Interviewer: The target is the DUF551 domain-containing protein from Deefgea piscis.

Target sequence: MNAALRYADFLDRLSPSDLPIPKVNAAYGAAAELRRLHADNIELTNDLLSTQADHGNAVEALLTLMENWTATTEGGLDDETTVLMALKDHEVWPGYRIGQQWFYASGDPCAEIPTHWMDIPRHPMDTAP

Starting minibinder: SSKKRRKRLKEILYYYAKKLAEKNPKSAKRLSKMVSKAKSEKTLKNLLIIAIWYAIKNGIKIF

The predicted pose of the binder on its target:
């Protein structure tokens, strides 16, 4: 990566006193492309590292999960607060409640009423203020 | 960028949905639907929790 920026800097310093004008213009275009590719590479690397961290945090949350299911009949869940919903047939999905209506986290109505809910497991990286 | 992060999260989620489809087609279909409709990074991260939950329960490799 540092080499790409060094080469781009070199190409940007060329002038018509160094090369015929069409070649100088090509050098400026190459420098611009090297800088663009370098920036793209940094962004892709950062996105990859961030995604790897999200995945690892989810795995750690599940490996350390202390299940604390609350019966839906006990109440205590605020509207529009996303939780894990315990549904029939051992299904578990993220969702929320508005009044007496439950929704999957995608916004689709959930036709059944969950029997229990629990807070989404916390990741170590997601608990920072 | 947030758009690129959502795209990468969706790629991981679709990987798990594809693997899950071999063991639990109903849950895999629901996961894929929820991923396609998700509009926020927060929703996708919540879906990642449950995708990994189902992967562990079904013996799917966690990478």
């Amino acid at each position: 990566m540092n080499a790409a920026l060094r080469y781009a800097d070199f190409l940007d310093r060329l002038s018509p006193s160094d090369l015929p004008i069409p070649k100088v213009n090509a050098a400026y275009g190459a420098a611009a492309e090297l800088r663009r590719l370098h920036a793209d590479n940094i962004e892709l690397t950062n996105d990859l590292l961030s995604t790897q961290a999200d995945h690892g945090n989810a795995v750690e949350a599940l490996l350390t999960l202390m299940e604390n299911w609350t019966a839906t009949t006990e109440g205590g869940l605020d509207d529009e607060t996303t939780v894990l919903m315990a549904l029939k047939d051992h299904e578990v999905w993220p969702g929320y409640r508005i009044g007496q209506q439950w929704f999957y986290a995608s916004g689709d109505p959930c036709a059944e009423i969950p029997t229990h809910w629990m807070d989404i497991p916390r990741h170590p990286m997601d608990t920072a203020p | 960028s947030s758009k690129k992060r959502r795209k990468r999260l969706k790629e991981i989620l679709y990987y798990y949905a594809k693997k899950l489809a071999e063991k639990n087609p109903k849950s895999a279909k629901r996961l894929s639907k929820m991923v396609s409709k998700a509009k926020s990074e927060k929703t996708l991260k919540n879906l990642l929790i449950i995708a990994i939950w189902y992967a562990i329960k079904n013996g799917i490799k966690i990478f």

Designer: Every structure and outcome here is a computed prediction, not a laboratory measurement.

Interviewer: Assume Y15K, K45R and I50V are introduced into the binder. Is binding predicted to drop?

Designer: Yes, sharply, leaving no reliable pose. Y15 in helix 1 has no steady contact to lose. In helix 3, K45 pairs with target D54 and I50 rests on target V92, W93 and P94. These contacts don't reveal a culprit. The starting design remains the current lead.

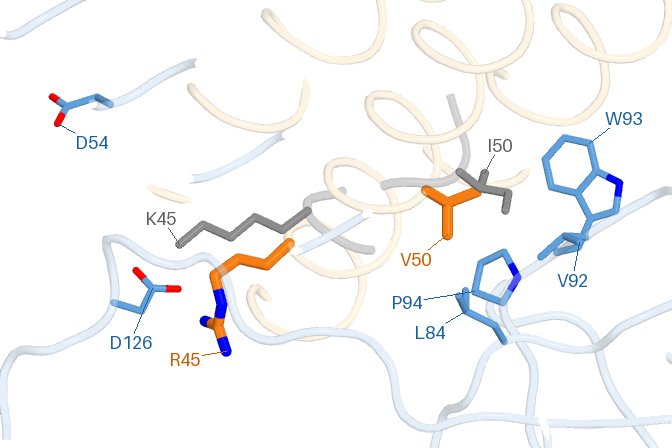
I50V and K45R near target D54, V92, W93 and P94, with old side chains gray, new ones orange and target residues blue. Dashes in these pictures mark polar contacts in a single prediction; the text counts only contacts that most of the models share.

Interviewer: Say we engineer in K42Q, N46D and I50V. Predicted gain, loss or no real change?

Designer: A large gain, and all three helix 3 replacements enter the current lead. D46 keeps asparagine's contact with target I120 and adds a salt bridge to target R122, plausibly the benefit. Q42 only grazes R122, while V50 gives up target V92 but keeps W93 and P94. Evidently valine can be tolerated there.

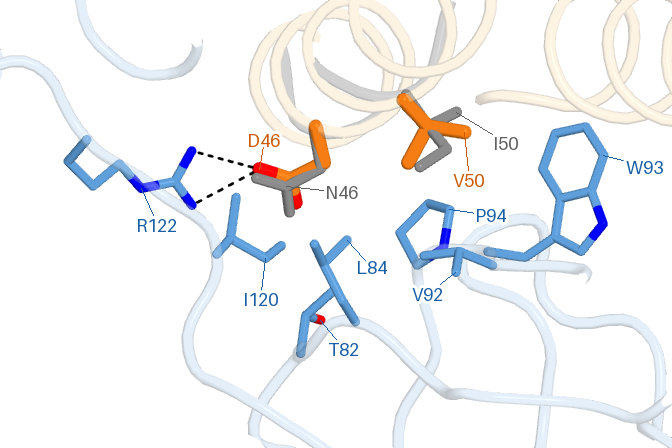
I50V and N46D near target W93, P94, I120 and R122.

Interviewer: How does a variant with I12V, Y16L and L48R stack up against the current lead?

Designer: Far behind in predicted binding, with no dependable pose. In helix 1, I12 only brushes the target, but Y16 hydrogen-bonds to target H55, which leucine cannot do. Arginine also puts charge where helix 3's L48 nestles against target H55 and A58. Either could hurt, and the lead stands.

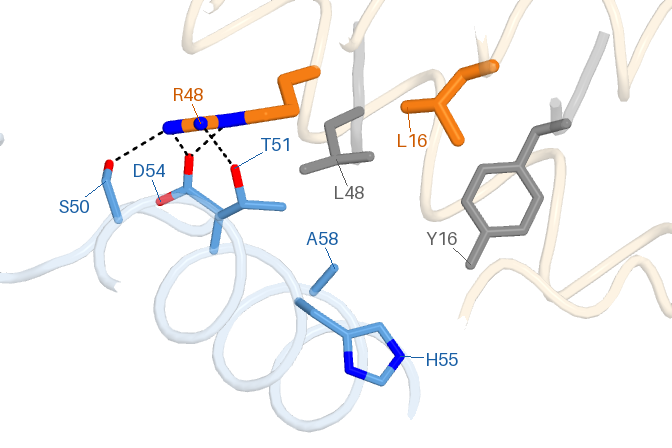
L48R and Y16L near target H55 and A58.

Interviewer: Assume R8W, S27I and K37R go in. Is binding predicted to drop?

Designer: No, it stays about level, and none is kept. W8 in helix 1 covers target L48 and T51 as arginine does. In helix 2, I27 adds target E91 to serine's W93 contact, and R37 preserves the salt bridge to target D108.

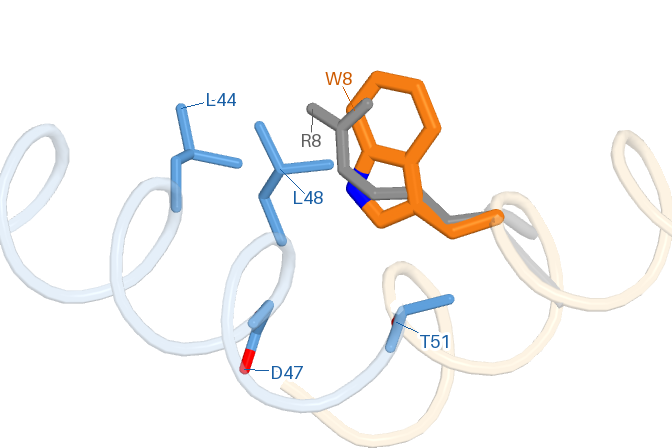
R8W beside target L48 and T51.

Interviewer: Say we try S1D, L9Q and R30Y. Which way does the prediction go?

Designer: A large loss, without a credible pose, so the lead holds. The N-terminal S1 makes backbone hydrogen bonds to target E43 and D47, which might repel aspartate. Glutamine makes helix 1's L9 contact with target T51 polar, and tyrosine removes helix 2's R30 charge beside target W93 and Y104.

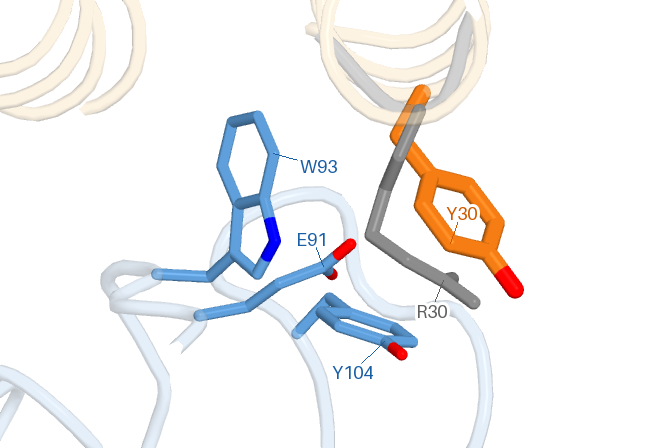
R30Y near target E91, W93 and Y104.

Interviewer: How do K4D, S27Q and K37Y compare with the lead?

Designer: They are predicted far behind and are dropped. D4 in helix 1 retains lysine's contact with target L44 but brings negative charge near target E43 and D47. Q27 hardly reaches target W93, and Y37 loses the D108 salt bridge. Poorer charge matching is a likely cause.

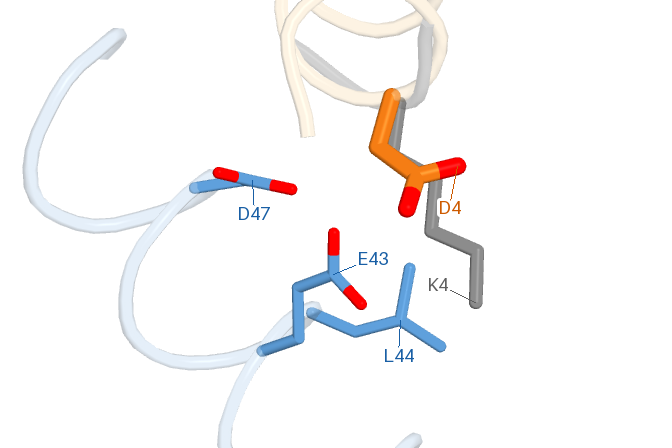
K4D beside target E43, L44 and D47.

Interviewer: Assume L31T, M34V and D46F. Is binding expected to fall?

Designer: Yes, steeply, with no trustworthy pose, so the lead stays. In helix 2, L31 leans on target W93, and M34 spans target W93, P94 and Y104 through S106. Short, branched replacements may not reach as far, and phenylalanine cannot pair with target R122.

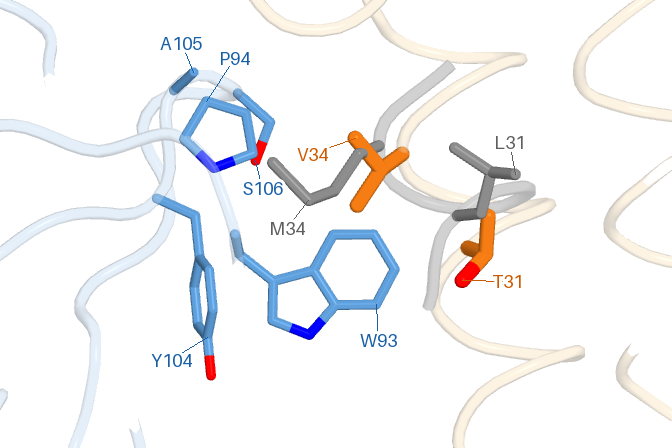
M34V and L31T, overlaid on the earlier pose, near target W93, P94 and Y104.

Interviewer: Say we build in K26L, K37R and L48F. Predicted gain or loss?

Designer: A heavy loss, with no settled pose, and nothing is kept. K26 in helix 2 only skims target E91, and R37 is tolerated in an earlier round. That casts suspicion on F48, whose ring may crowd target H55 and A58 where leucine fits.

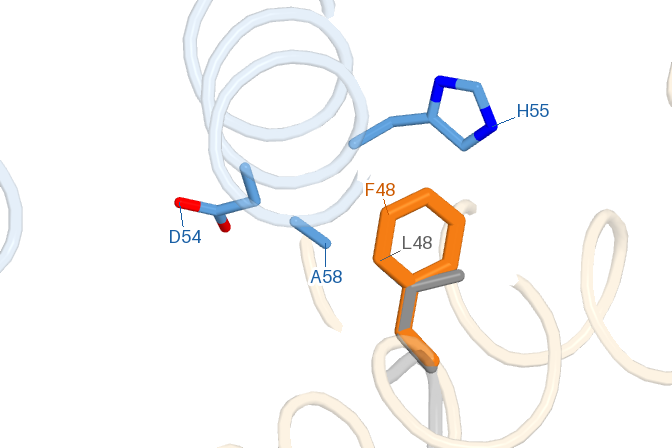
L48F, overlaid on the earlier pose, near target H55 and A58.

Interviewer: Where does a variant with M34E, K37M and Y54H stand?

Designer: Plainly behind in the prediction, so the lead is unchanged. E34 trades methionine's contacts with target W93 and P94 for hydrogen bonds to target A105 and S106. M37 touches S106 but forfeits the D108 salt bridge, perhaps the real cost. H54 in helix 3 keeps tyrosine's W93 contact and hydrogen bond to the target's V92 backbone.

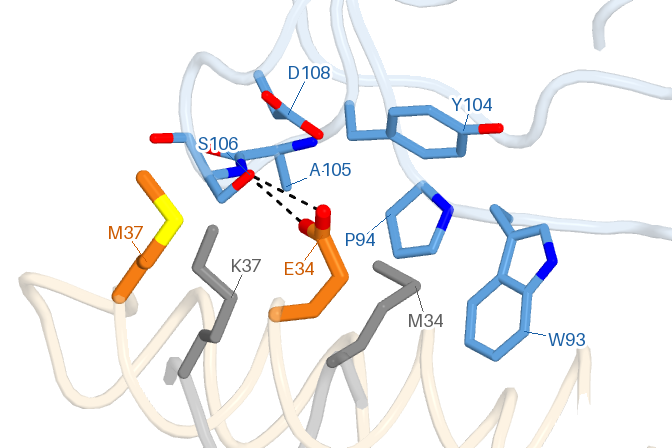
M34E and K37M near target Y104, S106 and D108.

Interviewer: Assume L31V, K33E and I52V are made. Does predicted binding drop?

Designer: Yes, greatly, and no convincing pose remains. Valine shortens both L31, against target W93, and helix 3's I52, against target A58, V59 and L62. Helix 2's K33 salt bridge to target D108 becomes a potential repulsion. Any could contribute, and none is kept.

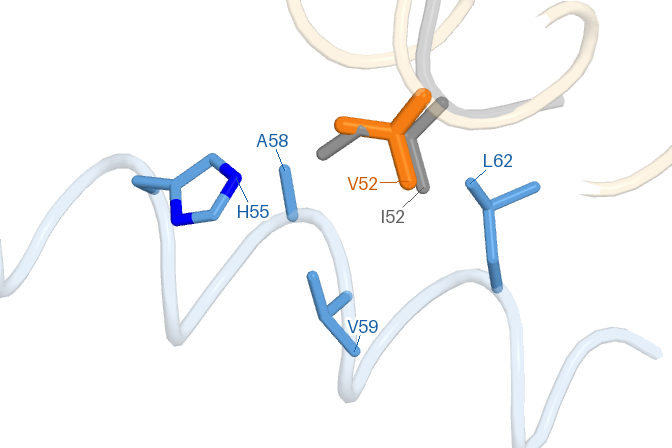
I52V near target A58, V59 and L62.

Interviewer: Say we introduce S1R, Y16F and D46E. What is the predicted effect?

Designer: A large loss, with the pose unresolved, so the lead stands. Phenylalanine lacks the hydroxyl for bonding to target H55. Glutamate keeps the charge but may be too long beside target I120 and R122. Arginine could also disturb the N-terminal bonds to target E43 and D47.

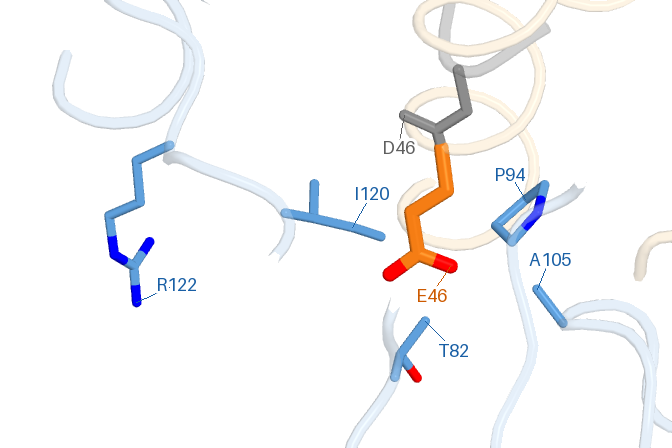
D46E near target I120 and R122.

Interviewer: How do L9F, M34L and L48K fare against the lead?

Designer: Far behind as modelled, with no reliable pose, and they are discarded. F9 adds bulk near target T51, and L34 branches where methionine threads between target W93 and Y104. K48 puts charge against target H55 and A58, and its failure alongside arginine and phenylalanine suggests a preference for leucine.

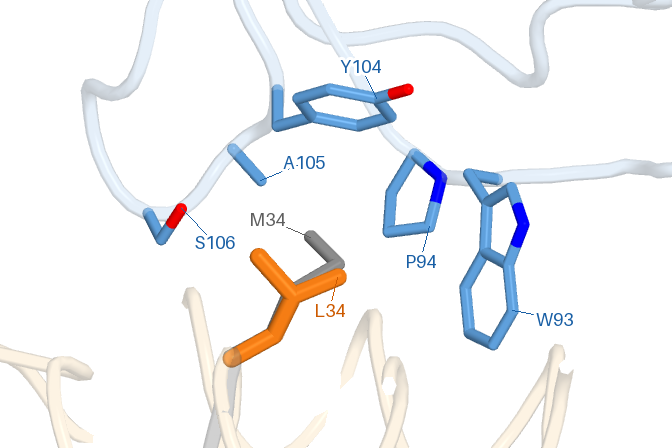
M34L, overlaid on the earlier pose, near target W93 and Y104.

Interviewer: Assume S1R, K33N and K45H. Is binding predicted to weaken?

Designer: Yes, by a lot, so the lead holds. R1 loses serine's backbone bonds to target E43 and D47. N33 gives up the salt bridge to target D108, and H45 touches target D54 without pairing with it. Those polar losses probably add up.

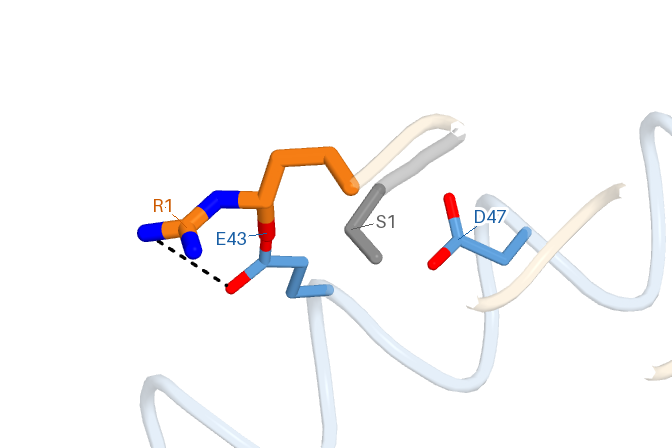
S1R near target E43 and D47.

Interviewer: Say we engineer in S27I, V50A and Y54H. Predicted gain, loss or no change?

Designer: A clear gain, and this becomes the current lead. I27 adds target E91. A50 keeps target W93 but releases P94, while H54 retains the V92 backbone bond and nestles along target E91 to W93. Binder K26 and R30 gain salt bridges to target E91, and K26 to D89, though K33 loses D108. S27I and Y54H appear earlier without a gain, so alanine or the combination may allow a closer fit.

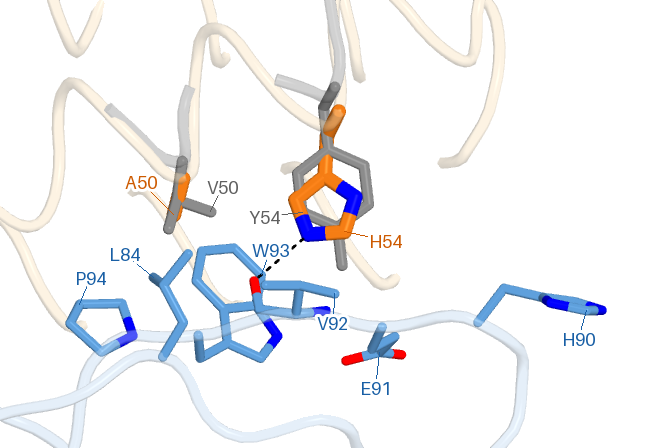
Y54H and V50A near target E91, V92, W93 and P94.

Interviewer: How does a variant with L9F, E41F and D46Y measure up?

Designer: Far behind in predicted binding, and it is set aside. F9 meets target D54 more fully than leucine, and F41 removes a helix 3 negative charge near it. Y46 adds contacts with target T82 and L84 but sacrifices the R122 salt bridge, which the extra surface may not repay. The N-terminal hydrogen bonds go too.

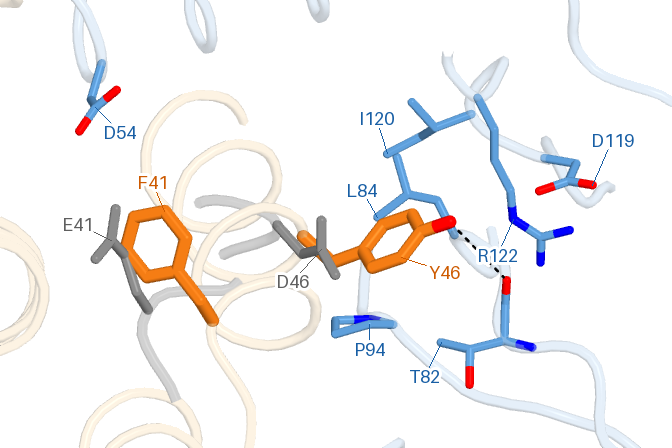
D46Y and E41F near target D54, T82, L84 and R122.

Interviewer: Assume I27V, M34Q and E41Q. Is binding expected to drop?

Designer: No, it stays roughly level, and the lead is unchanged. V27 keeps target E91 and W93. Q34 leaves W93 but holds target Y104 and hydrogen-bonds to S106 and D108, so a long polar side chain seems acceptable. Q41 removes the like charge near target D54 without evident net benefit.

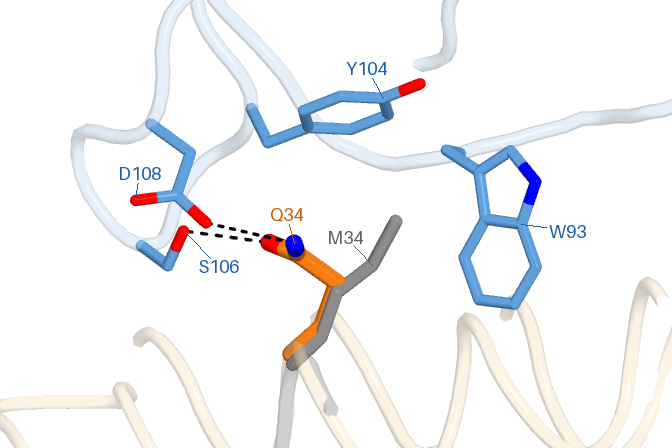
M34Q near target Y104, S106 and D108.

Interviewer: Say we make A50V, W53Y and I62L. Predicted gain or loss?

Designer: A large loss, so none is kept. V50 regains target P94, and L62 in the binder's tail touches target V59 as isoleucine does. In helix 3, Y53 keeps target L62 and V92 but loses tryptophan's reach to L65, E67 and W69. I suspect the smaller ring, though valine may contribute.

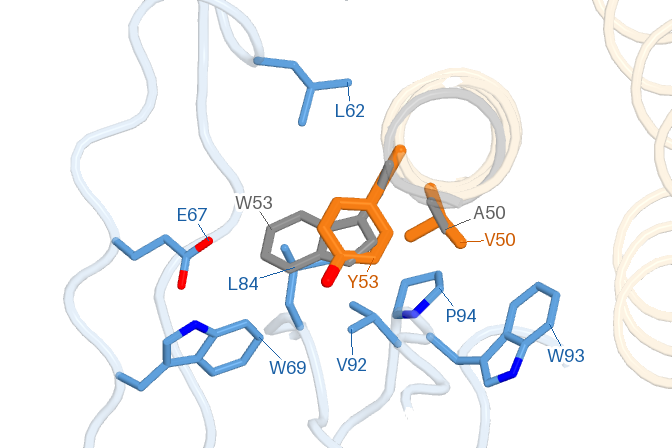
W53Y and A50V near target L62, W69, V92 and P94.

Interviewer: How do R5Q, K37R and I52V stack up?

Designer: Far behind in the prediction, and they are dropped. Q5 in helix 1 loses arginine's salt bridge to target D47 and its T51 contact. V52 loses hold of target A58, V59 and L62. R37 still pairs with target D108, so the other replacements are likelier causes.

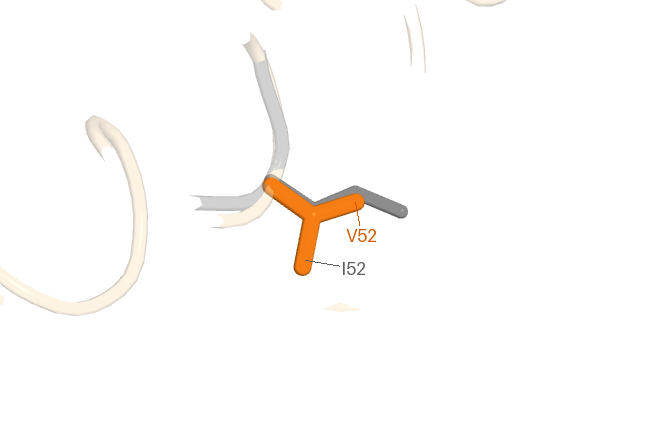
I52V, with the old binder overlaid on the new pose and no target residue near enough to draw.

Interviewer: Which design is best overall?

Designer: The one carrying S27I, K42Q, N46D, I50A and Y54H. It has a confident modelled interface and is predicted to bind far better than the start.

Final sequence: SSKKRRKRLKEILYYYAKKLAEKNPKIAKRLSKMVSKAKSEQTLKDLLIAAIWHAIKNGIKIF

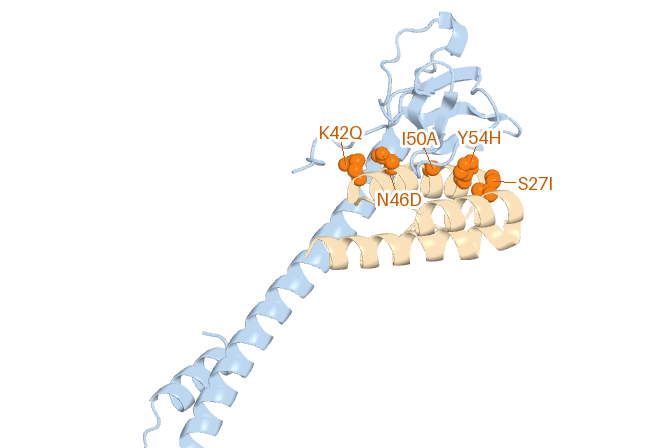
The final complex, with the target pale blue, the binder pale orange and changed side chains as orange spheres.

Interviewer: What does this target want from a binder?

Designer: The predictions favor a hydrophobic helix 3, with L48, I49, I52 and W53 covering the target surface from H55 to L65. Around target W93, they favor binder I27 and L31, a small residue at 50, and histidine at 54 bonding to the target's V92 backbone. Position 34 seems to suit long, unbranched methionine or glutamine, and binder Y16 supplies a hydrogen bond to target H55.

For charges, they favor aspartate at 46 facing target R122, and positive residues at 5, 26, 30, 37 and 45 facing target D47, D89, E91, D108 and D54.

They argue against acids near the target's acidic patches, charge or bulk at 48, shrinking 52 or 53, and replacing D46, even with glutamate. Since every round changes several residues together, these individual preferences remain inferences.